# Designing an antibody Fv against a Mg chelatase-related protein

Target, the Mg chelatase-related protein C-terminal domain-containing protein from unclassified Cyanobacteriota: MIEFPLPTAAARQTLWQQAIPADLNLDRQVRWARLAKLPLSGGEIMALAQTAIALAQQSDPPLLTLAHLKQSLALHQPGLAWPSQRKPPPHP

Starting heavy chain (HC) and light chain (LC), each numbered sequentially: VH: QVQLVESGGGVVQPGGSLRLSCAASGFTLSSSAMHWVRQVPGKGLEWVAIIYASGTRKYYADSVQGRFTISRDNSKKTLFLRMNSLRAEDTAVYYCAKQSSYNQRLEYWGQGTLVTVSS VL: DIQMTQSPSTLSASVGDRVTITCRASQGIAGRTAWYQQKPGKAPKLLIYKASTLQSGVPSRFSGSGSGTEFTLTITSLQPEDFATYYCQQYQGDYTFGQGTKVEIK

The predicted pose of the binder on its target:
């Protein structure tokens, strides 16, 4: 089997942004740059996104959360760890 | 008709506190994400805070994190912004805004209330 | 943070003119942008969301377009009531506004 190179982090960010419908509300903790750190193919991103979207639709109103994305990752890529936390906000 | 009316603005000294109110009508407050957005007079808009429909998911701009608290009282149909440790740079008109149920657009805005922080 | 850079800062136009305001995002936002109108002493009013979708009750002379990093608001026949400041906004996970474009009518 020939293994294709993964999309770059920038390309993965674009794929995530396109995979999530513009009509779906996002929890502010959902950060595209953080999702882009996951070393996934385009097909894997689409599959994870579809499962996360389905989970988000169970809320009323629908809301895509970090927990939905973590649940989807665990289902589709059980050996892959969630990326590290974002830097803390600057002090006031 | 959806209506948002802010109140509680005024003049306060640096280090002081204020609580802003936003009276909401024409929609179900408990089913909506709500925002505070501020505008320094003569300047542009700056997002401040969000509270999601759950009431437990809340986020703040870095500039106000740890000093401001967004909350709501569904029975009084009122959104709040408690502002502590106020600074001169917090001087602005504060708007409450209702987010759409379908995406993150800010579809309805109140008229704003002015907060002036000066010594 | 995603920066939104608006241009021009100010423009002057006559009634009936076609007016275009541009907003550039510092990175791709997949069309997650909105446009607001603000008249002096008034709250902002939503005009456009999803880059090109017209909010209910907004006159059809307003339109939005763009993708990737560049977005435009167009007014096809400027009316006297269109004197205002216009803001773009991105809503891709956080909320950032452009600096505003003041439209002056003579």
């Amino acid at each position: 089997m020939i293994e294709f190179p993964l999309p770059t982090a920038a390309a993965r960010q674009t794929l995530w942004q396109q995979a999530i419908p513009a009509d779906l509300n996002l929890d502010r903790q959902v950060r595209w740059a953080r999702l882009a750190k996951l070393p996934l193919s385009g097909g894997e991103i689409m599959a994870l996104a579809q499962t996360a979207i389905a989970l988000a639709q169970q809320s009323d109103p629908p809301l895509l959360t970090l927990a939905h994305l973590k649940q989807s990752l665990a289902l589709h890529q059980p050996g892959l760890a969630w990326p590290s936390q974002r830097k803390p906000p600057p002090h006031p | 008709q959806v209506q948002l009316v802010e109140s509680g603005g005024g003049v306060v000294q640096p280090g002081g506190s204020l609580r802003l109110s936003c009276a909401a009508s024409g929609f179900t407050l408990s089913s909506s994400a709500m925002h505070w957005v501020r505008q320094v007079p003569g300047k542009g808009l700056e997002w401040v805070a969000i509270i999601y429909a759950s009431g437990t998911r809340k986020y703040y701009a870095d500039s106000v994190q740890g000093r401001f608290t967004i909350s709501r009282d569904n029975s009084k149909k009122t959104l709040f912004l408690r502002m502590n440790s106020l600074r001169a740079e917090d001087t602005a008109v504060y708007y409450c805004a209702k987010q759409s149920s379908y995406n993150q657009r800010l579809e309805y805005w109140g008229q704003g209330t002015l907060v002036t922080v000066s010594s | 943070d995603i920066q939104m850079t608006q241009s021009p800062s100010t423009l002057s136009a006559s009634v009936g003119d076609r007016v275009t305001i541009t907003c550039r995002a510092s990175q791709g936002i997949a069309g997650r942008t909105a446009w607001y109108q603000q008249k002096p002493g008034k709250a902002p009013k939503l005009l456009i969301y999803k880059a090109s979708t017209l909010q209910s009750g907004v006159p059809s002379r307003f339109s939005g377009s763009g993708s990737g990093t560049e977005f435009t608001l167009t007014i096809t026949s400027l009316q006297p009531e269109d004197f205002a400041t216009y803001y773009c906004q991105q809503y891709q996970g956080d909320y950032t506004f452009g600096q505003g474009t003041k439209v002056e009518i003579k």

All structures and outcomes here come from computation rather than measurement.

## Mutant 1

If I put arginine in place of HC Tyr102, does predicted binding go down?

Result: No, it holds steady, and the starting design remains the current lead. This CDR-H3 tyrosine makes a backbone hydrogen bond with target Leu24, whereas arginine only brushes that loop. LC Arg32 shifts its hydrogen bonds from target Gln17 and Ile20 to Leu24, so contacts appear to be traded without net gain.

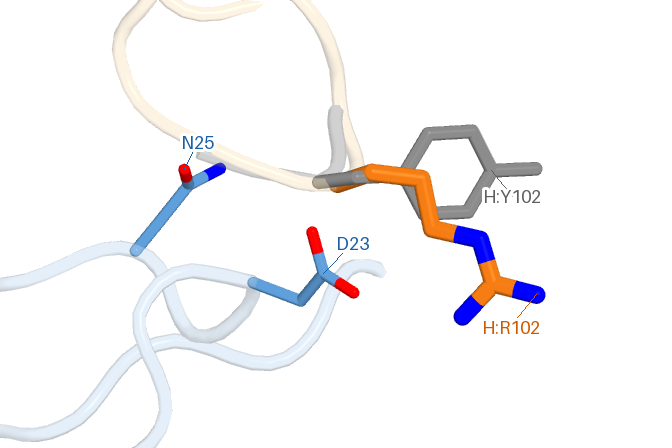
Arginine (orange) in place of HC Tyr102 (gray), with target Asp23 and Asn25 (blue). These views use one predicted model apiece and draw its polar contacts as dashes; the text follows the consensus of the predictions, so the two can differ.

## Mutant 2

Is the antibody predicted to bind better with glycine in place of HC Asn103?

Result: Yes, better, and this becomes the current lead. The CDR-H3 asparagine hydrogen-bonds to target Asp23 through its side chain. Glycine bonds to Asp23 backbone to backbone and keeps the bond to target Asn25. Having no side chain may let the two loops fit more closely.

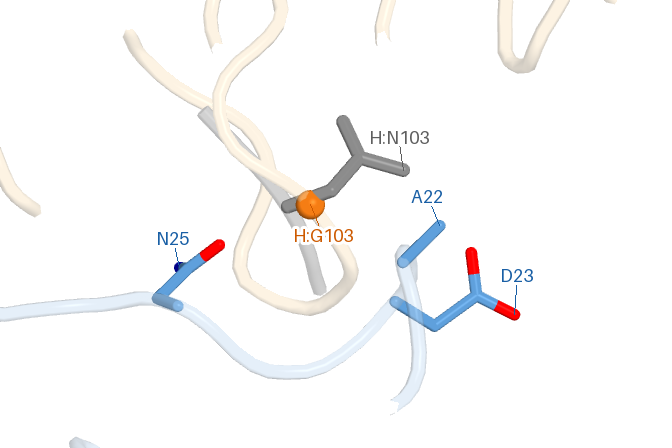
Glycine in place of HC Asn103, with target Ala22, Asp23 and Asn25.

## Mutant 3

True or false: phenylalanine in place of HC Arg57, with aspartate in place of LC Lys50, weakens predicted binding.

Result: True, it becomes far weaker. In the current lead, HC Arg57 in CDR-H2 forms a salt bridge with target Asp27, and LC Lys50 in CDR-L2 forms another with target Asp23. Removing one positive charge and reversing the other plausibly spoils both pairings, but the mutant cannot be placed reliably on the target, so its contacts are unknown.

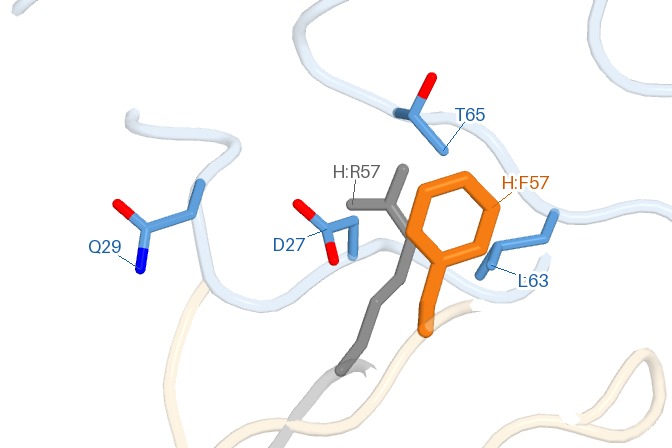
Phenylalanine in place of HC Arg57, with target Asp27, Gln29, Leu63 and Thr65.

## Mutant 4

What is the expected effect on binding of tyrosine in place of HC Arg105 and asparagine in place of LC Gly93?

Result: Essentially none is expected, and the current lead stays. CDR-H3 loses both the arginine's salt bridge and HC Gly103's backbone bond to target Asp23. In CDR-L3, the asparagine merely grazes target Arg31 and Trp32, but neighboring LC Asp94 gains a salt bridge with target Arg28, which may compensate.

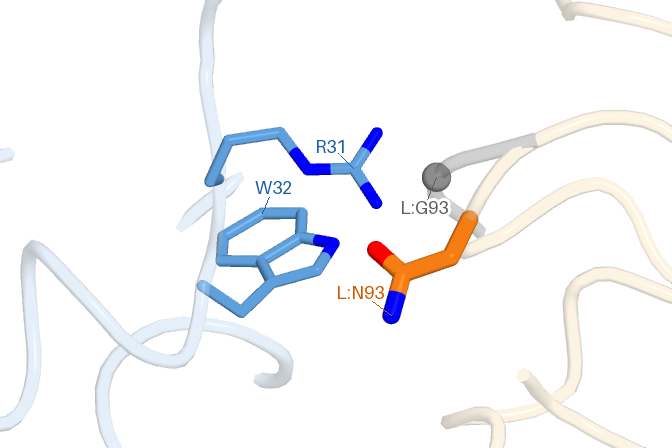
Asparagine in place of LC Gly93, with target Arg31 and Trp32.

## Mutant 5

With phenylalanine in place of both HC Arg105 and LC Asp94, is the effect on predicted affinity positive, negative or null?

Result: Negative. The same two CDR-H3 links to target Asp23 disappear, along with some packing on target Asn25 and Gln17. LC Phe94 rests against target Arg28, which the aspartate hardly reaches, but it cannot offer a compensating salt bridge. Either edit could be responsible.

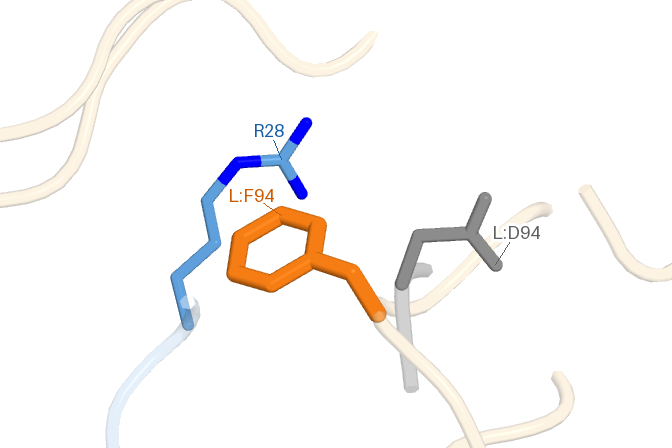
Phenylalanine in place of LC Asp94, with target Arg28.

## Mutant 6

If I introduce threonine in place of HC Ser101, does modelled binding drop?

Result: No, it holds steady, and serine stays. This CDR-H3 position hydrogen-bonds to target Asn25 through its backbone, which either residue can do, so the extra methyl group seems to matter little.

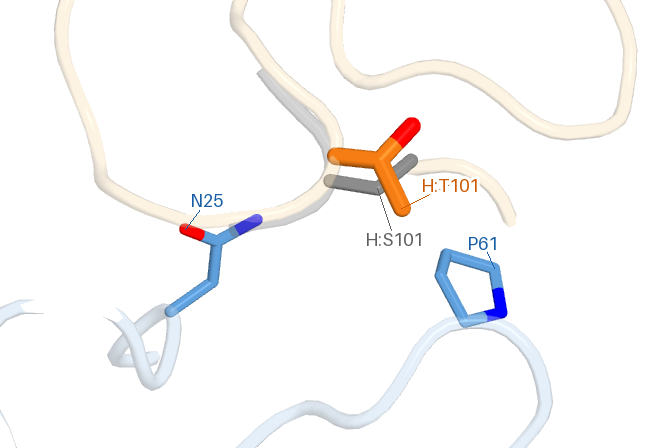
Threonine in place of HC Ser101, with target Asn25 and Pro61.

## Mutant 7

Does predicted binding improve with alanine in place of LC Arg32?

Result: No, it gets worse. The CDR-L1 arginine hydrogen-bonds to the backbone of target Gln17 and Ile20 and lies against target Ala22 and Trp32. Alanine keeps only a faint contact with Ala22, probably because its side chain lacks both reach and hydrogen-bond donors.

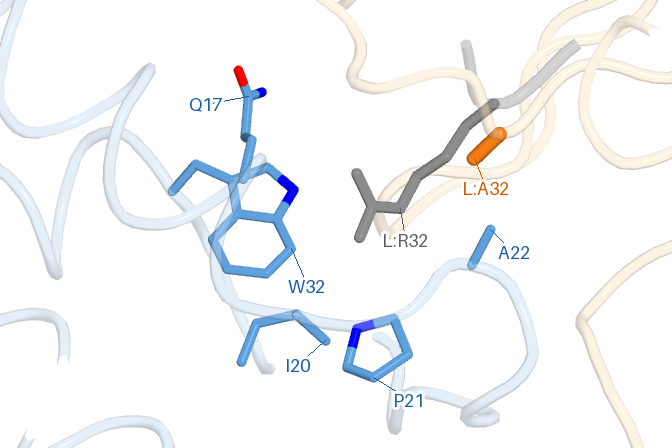
Alanine in place of LC Arg32, with target Gln17, Ile20, Pro21, Ala22 and Trp32.

## Mutant 8

True or false: arginine in place of HC Tyr102, with phenylalanine in place of LC Tyr95, weakens predicted binding.

Result: False, it becomes stronger, and both edits enter the current lead. HC Arg102 packs against target Asp23, which the tyrosine only skims, bringing positive charge beside an acid. LC position 95, in CDR-L3, has no lasting target contact either way. The arginine alone changes little in Mutant 1, so the gain may depend on HC Gly103, LC Phe95 or both.

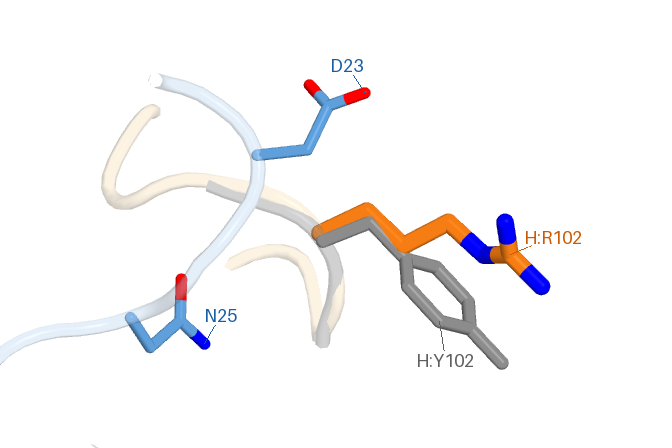
Arginine in place of HC Tyr102, with target Asp23 and Asn25.

## Mutant 9

How are glutamate in place of LC Gly28 and leucine in place of LC Asp94 expected to affect binding?

Result: They are expected to diminish it greatly. In CDR-L1, the glycine's backbone bond to target Gln17 is lost, as is the bond from LC Gln27 to target Gln13. Leucine trades a salt bridge with target Arg31 for packing against target Arg28. Both sites give up polar contacts, so neither can be singled out.

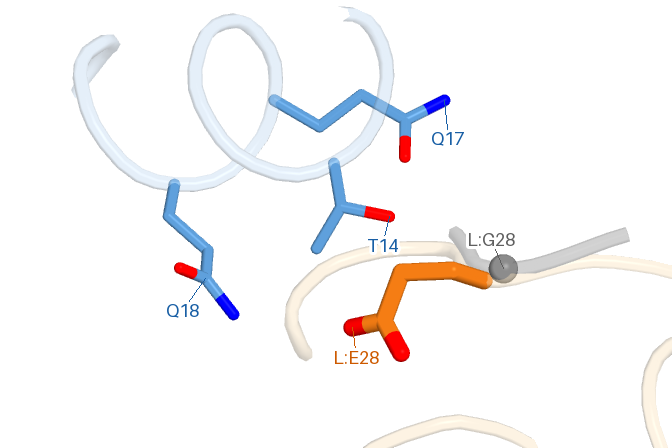
Glutamate in place of LC Gly28, with target Thr14, Gln17 and Gln18.

## Mutant 10

With arginine in place of HC Ser31 and proline in place of HC Arg105, is the change in computed affinity positive, negative or null?

Result: Negative. The new CDR-H1 arginine gains a salt bridge with target Asp60. However, HC Ser100 and Ser101 lose their bonds to target Asn25, and HC Gln104 loses its bond to target Leu26. HC Arg105 makes little contact in the current lead, so proline's rigid backbone may be distorting CDR-H3.

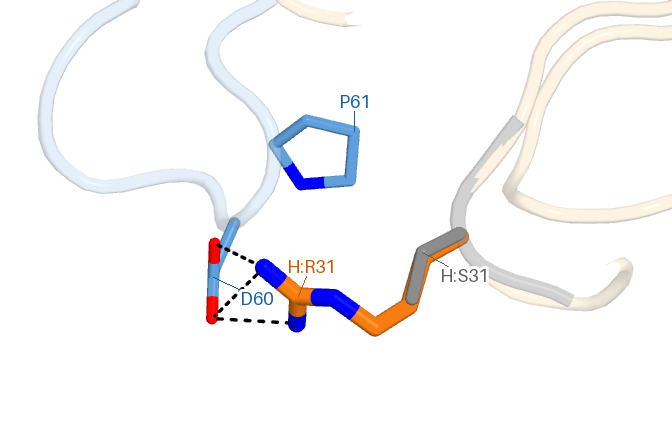
Arginine in place of HC Ser31, with target Asp60 and Pro61.

## Mutant 11

If I put threonine in place of HC Gly103, does predicted binding go down?

Result: Yes, it drops sharply. Threonine touches target Asp23 but loses the backbone-to-backbone bond with it. In CDR-H2, HC Tyr52 also loses its packing on target Leu26 and Asp27 and its bond to target Arg28. A branched side chain here may push the target loop out of position.

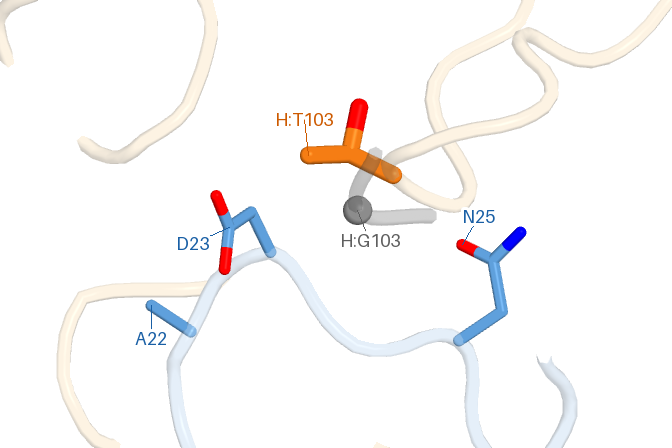
Threonine in place of HC Gly103, with target Ala22, Asp23 and Asn25.

## Mutant 12

Is binding predicted to be better with lysine in place of LC Gly31 and glycine in place of LC Gln92?

Result: Yes, better, and both edits join the current lead. In CDR-L3, glycine exchanges the glutamine's contacts with target Gln17 and Trp32 for a backbone hydrogen bond to Trp32. Elsewhere, HC Ser101 gains packing on target Pro61, while HC Arg102 loses its packing on target Asp23. A closer fit may explain the gain, though the CDR-L1 lysine could contribute despite making no stable contact.

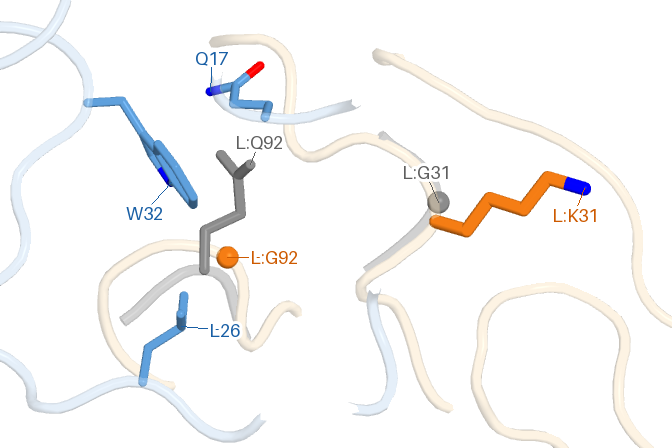
Glycine in place of LC Gln92 and lysine in place of LC Gly31, with target Gln17, Leu26 and Trp32.

## Mutant 13

True or false: phenylalanine in place of HC Tyr59, with histidine in place of HC Gly103, weakens modelled binding.

Result: True, it becomes much weaker. In CDR-H2, phenylalanine keeps the ring's packing but lacks the hydroxyl that bonds to target Asp27. Histidine bonds to target Asp23 through its side chain, but the bonds from glycine's backbone to target Asp23 and Asn25 are gone. Crowding would fit Mutant 11, although the missing hydroxyl may also count.

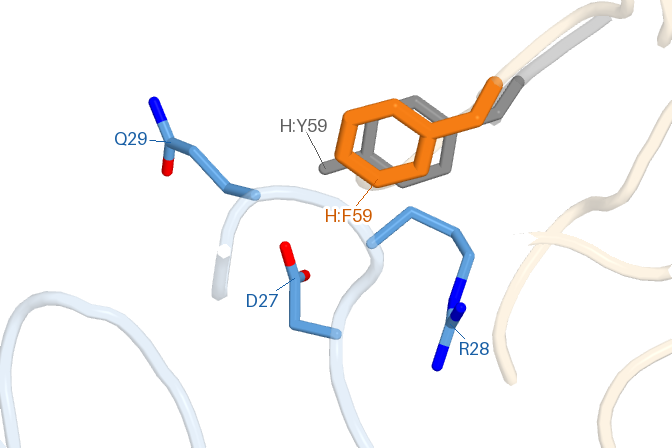
Phenylalanine in place of HC Tyr59, with target Asp27, Arg28 and Gln29.

## Mutant 14

What is the expected effect on binding of arginine in place of HC Ser31 alone?

Result: Little or none is expected, and serine stays. Serine only grazes target Pro61, while arginine again pairs with target Asp60. The cost of pulling both charges away from water may cancel the benefit. This points to proline as the likelier problem in Mutant 10.

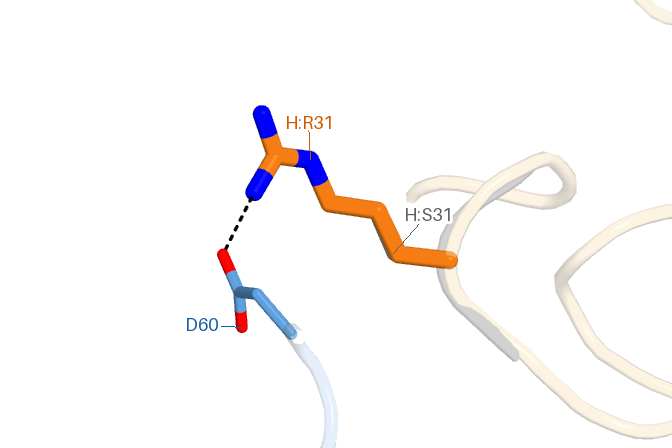
Arginine in place of HC Ser31, with target Asp60.

## Mutant 15

Is the effect of aspartate in place of LC Ile29 on predicted affinity positive, negative or null?

Result: Null, so the edit is not kept. The CDR-L1 isoleucine scarcely meets target Gln17, whereas aspartate hydrogen-bonds to target Trp32, and LC Asp94 gains a salt bridge with target Arg28. Losses seem to offset this: LC Gln27 releases target Gln13, and LC Arg32 leaves target Gln17 and Ile20 for Leu24 and Leu26.

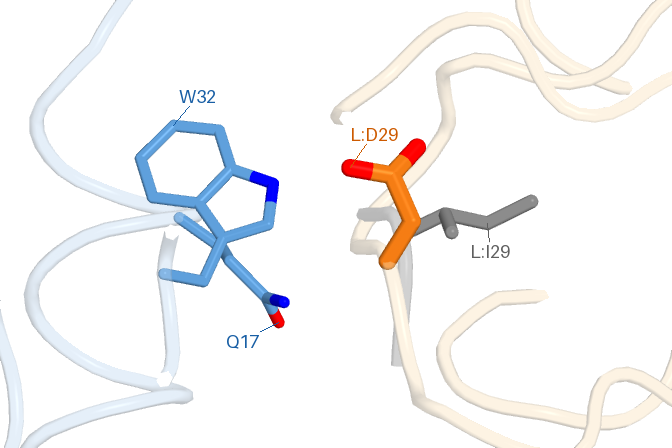
Aspartate in place of LC Ile29, with target Gln17 and Trp32.

## Mutant 16

If I introduce tyrosine in place of LC Arg32, does predicted binding fall?

Result: Yes, it falls steeply. Tyrosine keeps most of arginine's contacts but loses the bond to the backbone of target Pro21. HC Tyr60 also loses its bond to target Arg28, and HC Ser101 its packing on target Pro61. These changes hardly explain so large a drop; arginine's charge may matter beside the backbone carbonyls.

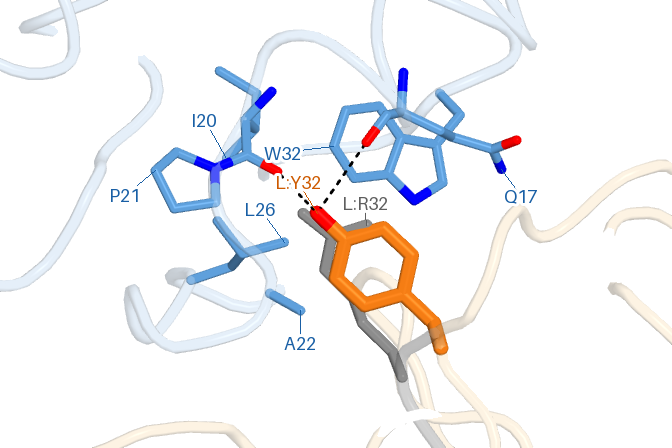
Tyrosine in place of LC Arg32, with target Gln17, Ile20, Pro21, Ala22, Leu26 and Trp32.

## The overall best design

Mutant 12 is the best design, with predicted binding far better than at the start. It carries HC Arg102 and Gly103, and LC Lys31, Gly92 and Phe95.

Its sequence: VH: QVQLVESGGGVVQPGGSLRLSCAASGFTLSSSAMHWVRQVPGKGLEWVAIIYASGTRKYYADSVQGRFTISRDNSKKTLFLRMNSLRAEDTAVYYCAKQSSRGQRLEYWGQGTLVTVSS VL: DIQMTQSPSTLSASVGDRVTITCRASQGIAKRTAWYQQKPGKAPKLLIYKASTLQSGVPSRFSGSGSGTEFTLTITSLQPEDFATYYCQQYGGDFTFGQGTKVEIK

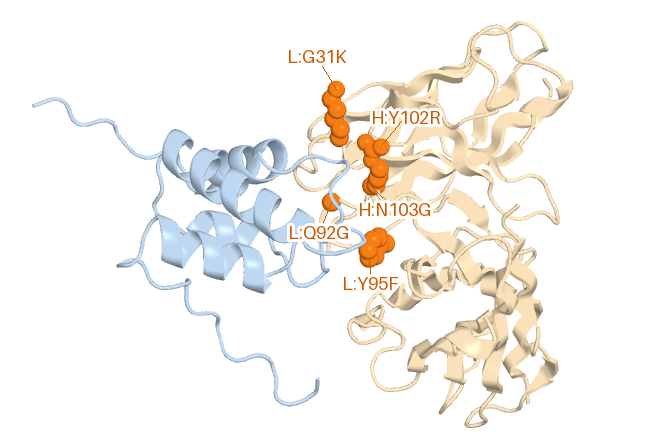
The final complex, with the target pale blue, the antibody pale orange and side chains that differ from the start as orange spheres.

## What this target wants from a binder

The predictions favor a CDR-H3 whose backbone, at HC positions 100 to 103, bonds to target Asp23 and Asn25. Glycine is preferred at HC 103, and it is the only gain traced to a single edit. In CDR-H2, the rings and hydroxyls of HC Tyr52 and Tyr59 hold the adjoining target stretch, Leu26 to Gln29.

They also favor arginine at LC 32, reaching the target backbone at Gln17, Ile20 and Pro21; neither alanine nor tyrosine can replace it. Evidence from paired edits, which is less certain, supports positive side chains at HC 57, facing target Asp27, and at LC 50 and HC 102, facing target Asp23. It likewise supports glycines at LC 28 and 92, whose backbones bond to target Gln17 and Trp32.

The predictions argue against bulk at HC 103 and, more tentatively, against proline at HC 105 and hydrophobic residues at LC 94. An added salt bridge or hydrogen bond, as at HC 31 or LC 29, does not by itself improve predicted binding.